The starting design was a helical minibinder of 79 residues, set against the universal stress protein UspA from Halalkaliarchaeum.

Target sequence: MIERILLPTDGSEAAESAVERAYELADKFDAELHTMYVIEIEALPTFANLDTEPVREAHKRRGDELLTEIEENAPAGVNVTKAIEEGHPESHIVDYAEEHDIDVITMGTHGREGLGRVLIGSVTERVMRESPCSVLVTPVEET

Starting binder: SKEEEEKFIEKARRALEELYEEYKRQMKGVKDLREKMKIIFKFIKALQKFKEDLEEEGVDIEEVKKLLNEFLEKLAEFL

Computed backbone of the complex, before any changes:
Amino acid sequence: MIERILLPTDGSEAAESAVERAYELADKFDAELHTMYVIEIEALPTFANLDTEPVREAHKRRGDELLTEIEENAPAGVNVTKAIEEGHPESHIVDYAEEHDIDVITMGTHGREGLGRVLIGSVTERVMRESPCSVLVTPVEET
Amino acid sequence: SKEEEEKFIEKARRALEELYEEYKRQMKGVKDLREKMKIIFKFIKALQKFKEDLEEEGVDIEEVKKLLNEFLEKLAEFL
Repeated sequence: MIERILLPTDGSEAAESAVERAYELADKFDAELHTMYVIEIEALPTFANLDTEPVREAHKRRGDELLTEIEENAPAGVNVTKAIEEGHPESHIVDYAEEHDIDVITMGTHGREGLGRVLIGSVTERVMRESPCSVLVTPVEET
Repeated sequence: SKEEEEKFIEKARRALEELYEEYKRQMKGVKDLREKMKIIFKFIKALQKFKEDLEEEGVDIEEVKKLLNEFLEKLAEFL
């Protein structure tokens, strides 16, 4: 029923609650866990007349380290597949889900803001609109 | 002249050093990757503005270009 789960992450604290939920689902359903970090190129093209390659390379290494940490902390027996992409996060997430027959995408929210409402991030909102599969959105709990 | 270039290079160096000190202050204690990237992009934008101002004044000094590249590499070291 659930065989493949996609966990896209942007390295924020808000994304951490989605990691825990992804672990729970992958463990309970014996599903493959696919993780993704997207390097957003759009900001870097704006600075094209500067040599930003050192920043791009360091960013890529940190994204890979983040996904490796998620893999290392996964429950025993959960198979993890990592993906690092460059470009628009929402496009890569949707395309990956189609190409790999993802059953559930797990994402975080921005959490609750001063009016008590849960704020959905722009990437999460766009993925929910275009996703080929179920999207499980995990809010950040306040304590 | 060579003397005018050296005075300009030193002025540019001081401006970049001040910018880097502010960068370090904003990066202190930051561990969240998304937040680090926001700060880095902000300072790349500041560097771009600095470079554009120099170009509008007709400045094209190889040593200043080296300083700009060194600044970019220093930003990356916090990642």

No experimental measurements were used, so all structures and binding effects here are computational predictions.

The binder lay on the target through its second and third helices. At one end, its R34 formed a salt bridge with target D10, and its L33 rested on target Y37 and R62. In the middle, binder M37, A76 and L79 met the target helix carrying P54, V55, A58 and H59. At the other end, binder L47, Q48, K51 and L72 surrounded L50 in a target loop.

## Trial 1: K45T/E73P

Binder K45 had no steady contact, while E73, in the third helix, lay against target P54. K45T/E73P was predicted to be unfavorable for binding. The threonine only grazed target F47 and the proline P54, while binder I44 and A76 both lost target V55. That looser packing may explain the result, though neither change was isolated.

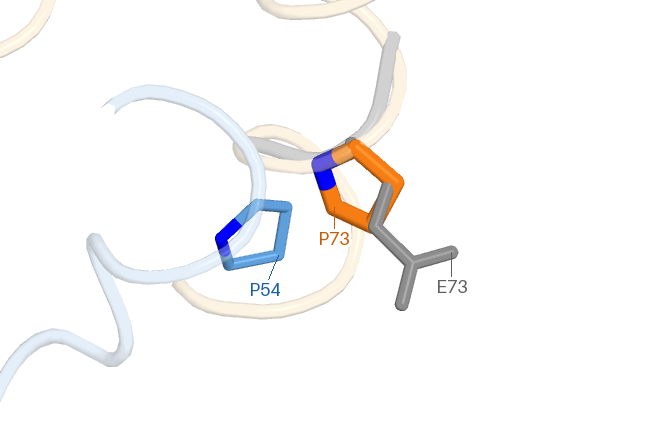
E73P beside target P54, with the old side chain gray, the new one orange and target residues blue. Throughout, dashed lines are the polar contacts of just the one model drawn; the text counts only contacts that most of the models share.

## Trial 2: D32N/M37H

Binder D32, in a loop, touched target S12 and hydrogen-bonded to the backbone of the similarly charged E13. M37 rested on target H59. D32N/M37H likely disfavored complex formation strongly, and no reliable pose emerged. A rigid, polar histidine may have been a poor substitute for flexible methionine.

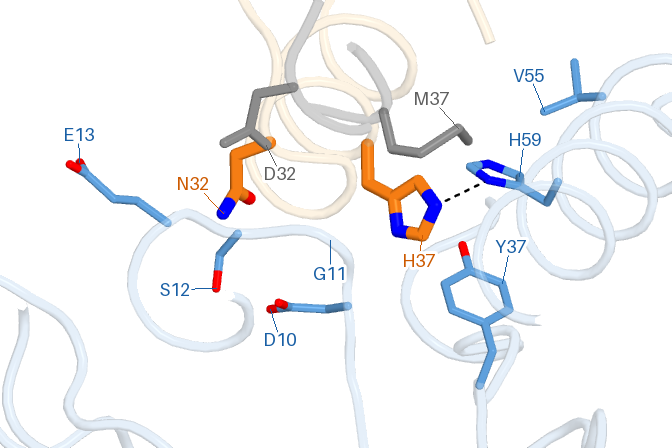
M37H and D32N near target S12, E13 and H59.

## Trial 3: R34G/L79I

Binder R34 held the salt bridge to target D10, and the terminal L79 contacted target A58, H59 and R62. Within the binder, R34G/L79I sharply decreased predicted affinity. The binder could not be placed with confidence. Glycine cannot form a salt bridge and tends to destabilize helices, so it was a plausible culprit.

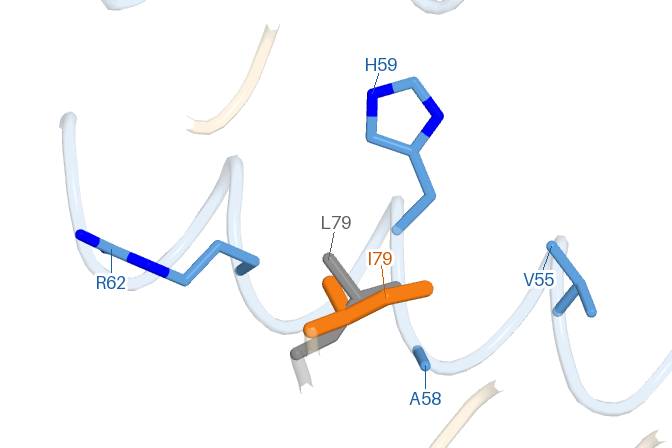
L79I beside target V55, A58, H59 and R62.

## Trial 4: M37D/K45N/L47S/L72F

Binder M37 touched target H59, K45 had no regular partner, and L47 and L72 both met target L50. The combination was predicted to be highly unfavorable for binding. It gave no dependable pose, perhaps because aspartate and serine removed two hydrophobic contacts at once.

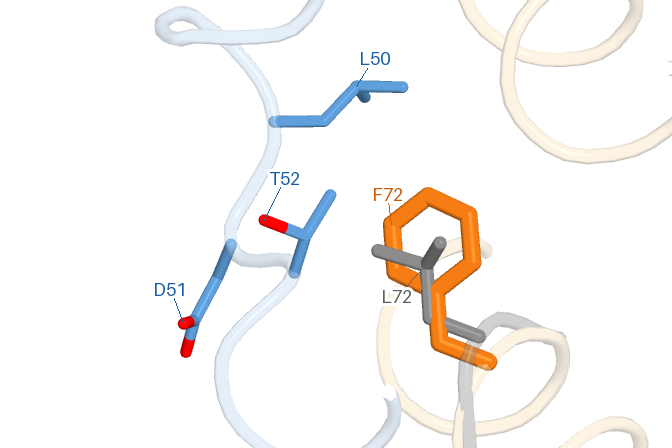
L72F near target L50, D51 and T52, with the variant laid onto the earlier design's pose.

## Trial 5: M37H/I44V/K51L/L72H

Besides M37 on target H59, this trial changed binder I44, which sat on target T52 and V55, and K51 and L72, which flanked target L50. The set likely disfavored complex formation by a wide margin. Its placement was uncertain, but trimming I44 and introducing two histidines may have eroded the nonpolar face.

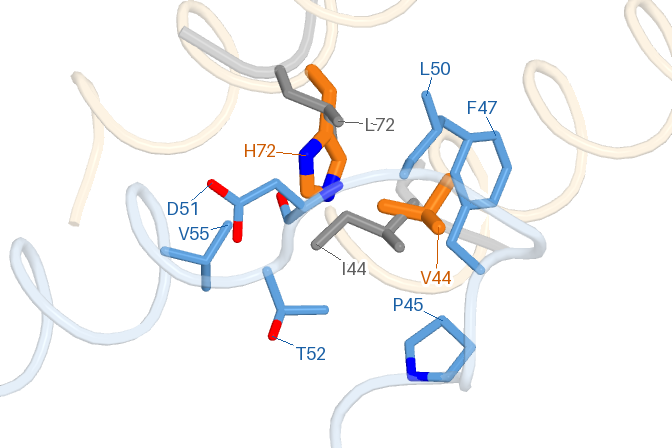
L72H and I44V near target L50, D51, T52 and V55.

## Trial 6: F50I/L54V

Binder F50 and L54, both in the second helix, had no steady target contact. F50I/L54V left predicted affinity about the same, and the starting design remained the running best. The smaller side chains also stayed off the interface, which probably explains the indifference.

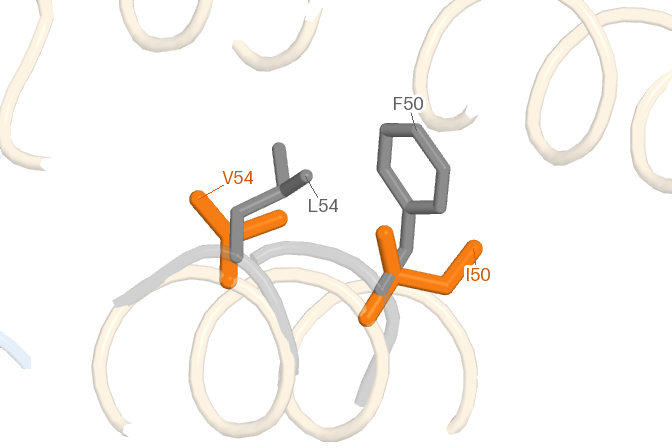
F50I and L54V, with no target residue close enough to draw.

## Trial 7: D32N/F41Y/K45L/L72V

Binder D32 sat by target S12 and E13, F41 lay on target L44, K45 was unengaged, and L72 touched target L50 and D51. The combination was predicted to be favorable for binding and became the running best, carrying all four changes forward.

Y41 gained a hydrogen bond to target H59, made possible by tyrosine's hydroxyl. N32 removed a negative charge beside target E13, though it now only brushed that loop. V72 made glancing contacts and L45 no steady ones. The new bond and reduced repulsion were plausible contributors, but could not be separated.

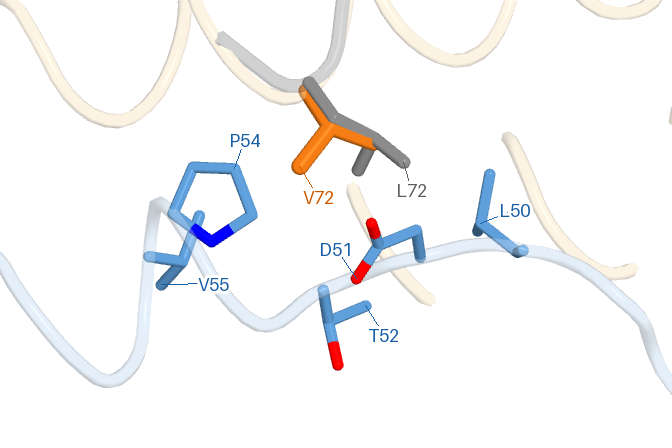
L72V beside target L50, D51, T52, P54 and V55.

## Trial 8: L33W/R34Q

Binder L33 nestled against target Y37, H59 and R62, next to the bridge from binder R34 to target D10. L33W/R34Q likely disfavored complex formation markedly. W33 traded target Y37 for A58, while Q34 reached target R112 and the backbone of D10. A neutral hydrogen bond may not have made up for the charge pair, and binder I40 and I44 also lost target V55.

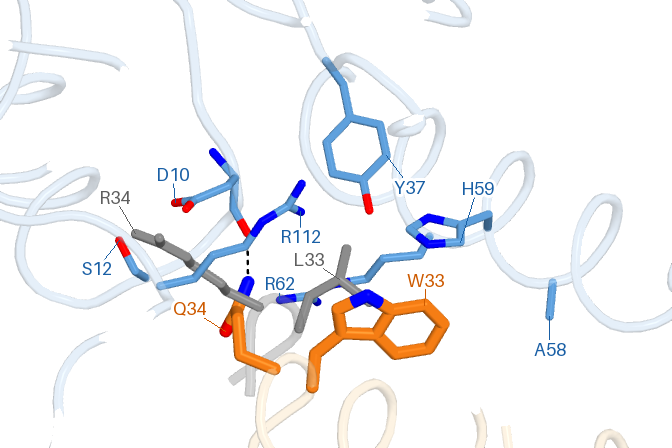
L33W and R34Q among target D10, Y37, A58, H59, R62 and R112.

## Trial 9: I44Y/Q48E/L68H/E73R

Binder I44 contacted target T52 and V55, Q48 met target A48 and L50, L68 skimmed target L50, and E73 lay on target P54. These changes greatly decreased predicted affinity, leaving no trustworthy pose. Tyrosine may have crowded the isoleucine's site, and a new charge may have suited the nonpolar loop residues poorly.

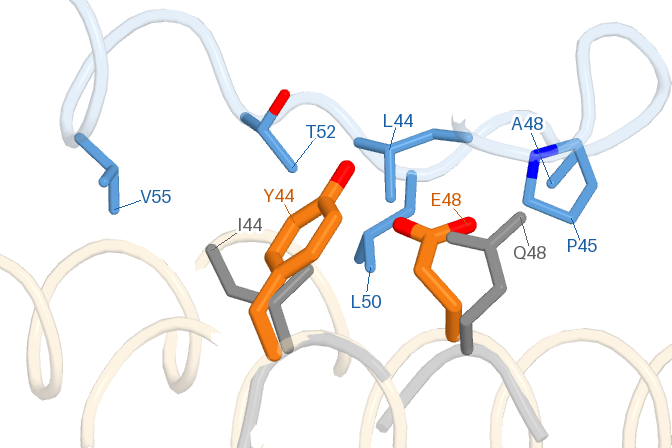
I44Y and Q48E near target A48, L50, T52 and V55, with the variant laid onto the earlier design's pose.

## Trial 10: N32K/L47Y

Binder N32 lightly touched target G11, S12 and E13, and L47 leaned on target L50. N32K/L47Y was predicted to be roughly neutral for binding and was not kept. K32 formed a salt bridge with target E16, while Y47 made only faint contact with target L50. Gain and loss may have canceled, or an exposed bridge may have been worth little.

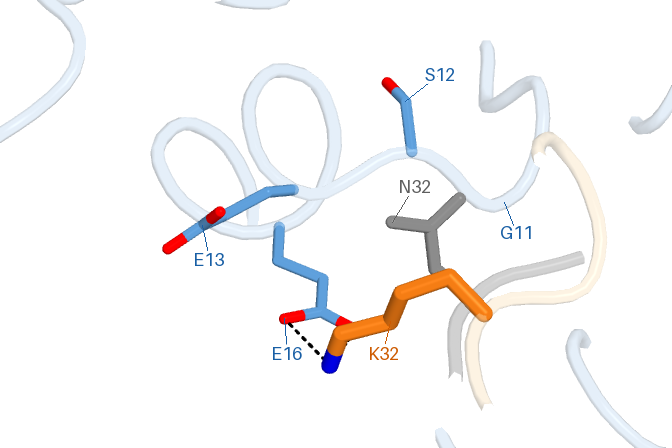
N32K near target G11, S12, E13 and E16.

## Trial 11: I44N/Q48I

Binder I44 covered target T52 and V55, and Q48, a helical turn away, touched target A48 and L50. I44N/Q48I likely disfavored complex formation severely, and no convincing pose was found. Polar asparagine would fit poorly against valine. Since smaller and larger replacements had also accompanied steep declines, isoleucine's shape may have mattered too.

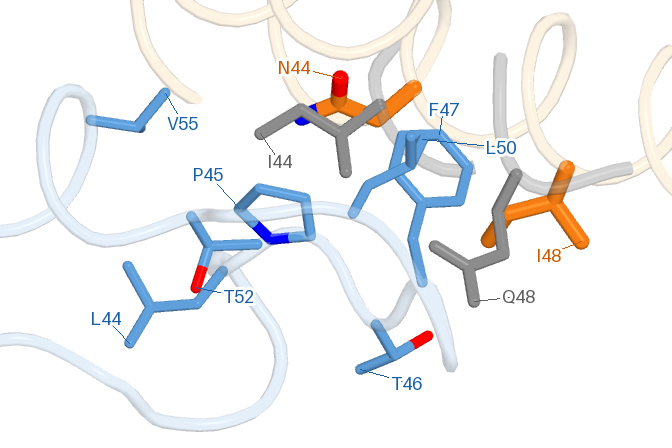
I44N and Q48I near target F47, L50, T52 and V55.

## Trial 12: V72T/A76I

Binder V72 skimmed target D51, T52, P54 and V55, while A76 sat on target V55. V72T/A76I decreased predicted affinity. T72 remained a marginal contact and I76 added target A58, but binder I40 lost target V55, and binder Q48 and K51 lost target L50. The bulkier isoleucine may have propped the surfaces apart.

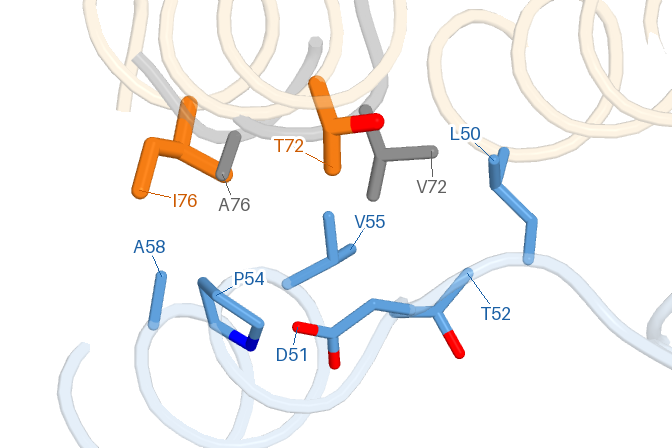
A76I and V72T beside target L50, D51, V55 and A58.

## Trial 13: M37T/I40H

In the second helix, binder M37 rested on target H59 and I40 on target V55. M37T/I40H was predicted to be unfavorable for binding. Both contacts survived, and H40 added a hydrogen bond to target H59. However, binder I44 lost target T52, A76 lost target V55, and K36 came near the positive target R62. The extra bond apparently did not offset these shifts.

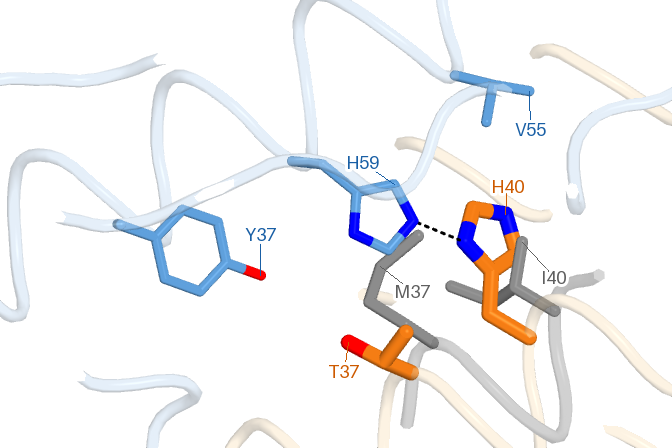
I40H and M37T beside target Y37, V55 and H59.

## Trial 14: Q26M/V72L/E73A/L79V

Binder Q26, in the first helix, had no steady contact and V72 only light ones. E73 touched target P54, and L79 target A58 and H59. The set likely disfavored complex formation heavily. M26 stayed unengaged, L72 regained target L50 and D51, A73 lost target P54, and V79 exchanged target H59 for R62. Shorter side chains may have covered the target helix less well, but the contacts did not explain so large a drop.

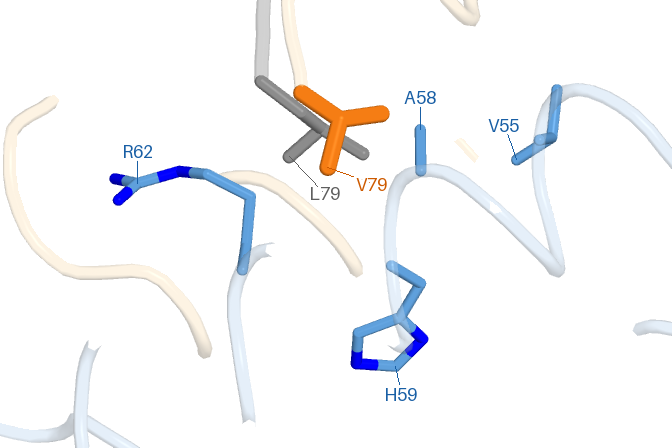
L79V beside target V55, A58, H59 and R62.

## Trial 15: L33F/R34E

Binder L33 lay against target Y37, H59 and R62, and R34 paired with target D10. L33F/R34E steeply decreased predicted affinity. No pose could be trusted. Glutamate would put like charges where the salt bridge had been, although the larger phenylalanine could have contributed.

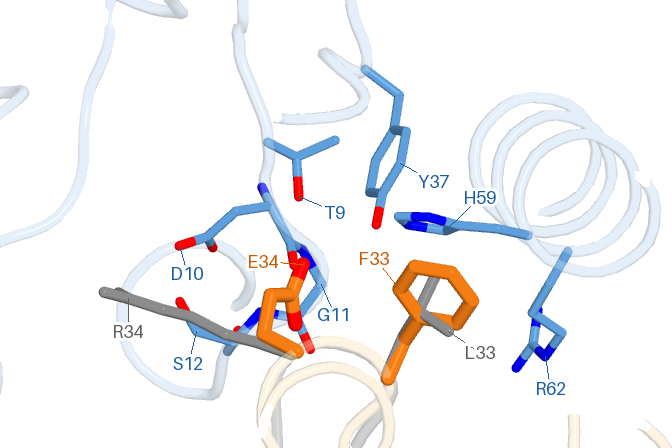
L33F and R34E near target D10, Y37, H59 and R62, with the variant laid onto the earlier design's pose.

## Trial 16: N32K/E73F

Binder N32 brushed the target loop around S12, and E73 lay on target P54. N32K/E73F was predicted to be unfavorable for binding. K32 again bridged to target E16, but F73 found no steady partner, and binder Q48 and K51 lost target L50. Because N32K had appeared in a neutral pair, suspicion fell more on the phenylalanine.

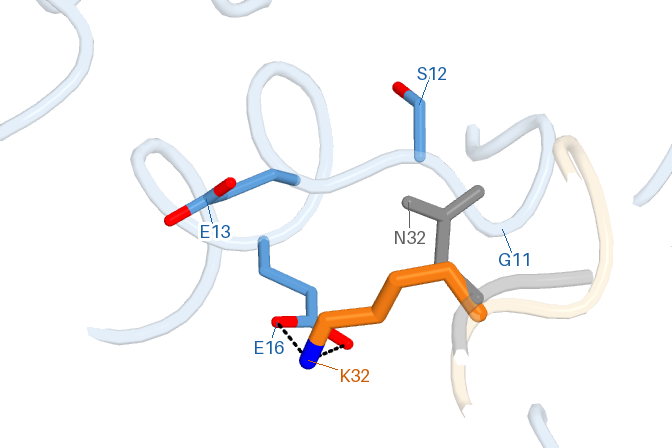
N32K beside target S12, E13 and E16.

## Trial 17: K51I/E73P

Binder K51 touched target N49 and L50, and E73 target P54. K51I/E73P likely favored complex formation and became the running best. I51 kept target N49, and P73 sat against target P54. Binder Q48 gained target F47, while binder E55 and K65 engaged target N49, the former by a hydrogen bond. This closer hold on the loop may have outweighed contacts lost by binder I40, L47 and L79. E73P had fared worse with K45T on the starting design, so its effect could not be judged alone.

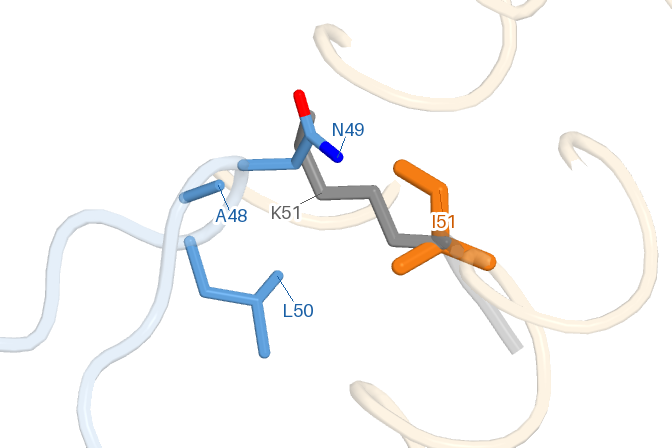
K51I beside target A48, N49 and L50.

## What the predictions favor

The best design overall came from trial 17 and carried D32N/F41Y/K45L/K51I/L72V/E73P. It had a confidently modelled interface and was predicted to bind better than the start.

Final binder: SKEEEEKFIEKARRALEELYEEYKRQMKGVKNLREKMKIIYKFILALQKFIEDLEEEGVDIEEVKKLLNEFVPKLAEFL

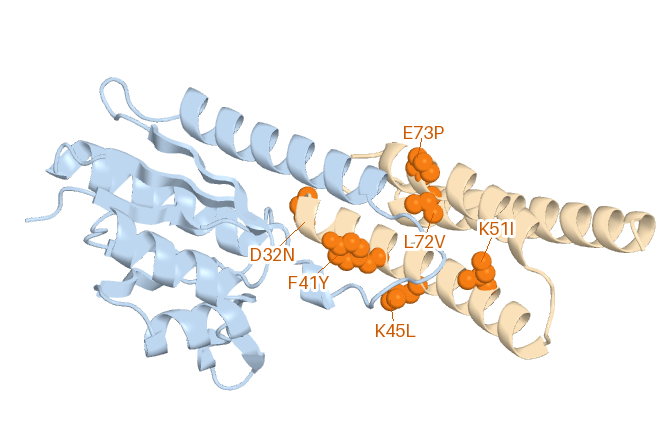
The final complex, with the target pale blue, the binder pale orange and side chains that differ from the start as orange spheres.

Although no change was tested singly, the predictions favored arginine at binder position 34 to pair with target D10, and medium-sized nonpolar side chains at 33, 37, 44 and 79 against target Y37, H59, V55 and A58. They also favored tyrosine at 41 to hydrogen-bond with target H59, a small residue at 76, and compact ones at 72 and 73 near target P54.

The target loop suited mixed chemistry: binder L45, I51 and L68 packed against target F47, N49 and L50, while binder E55 and N69 supplied hydrogen bonds. The changes to avoid were removing or reversing the charge at binder 34, putting polar residues at 37, 40 or 44, and adding bulk at 33, 44 or 76. An extra salt bridge or hydrogen bond brought no predicted gain when the surrounding packing slipped.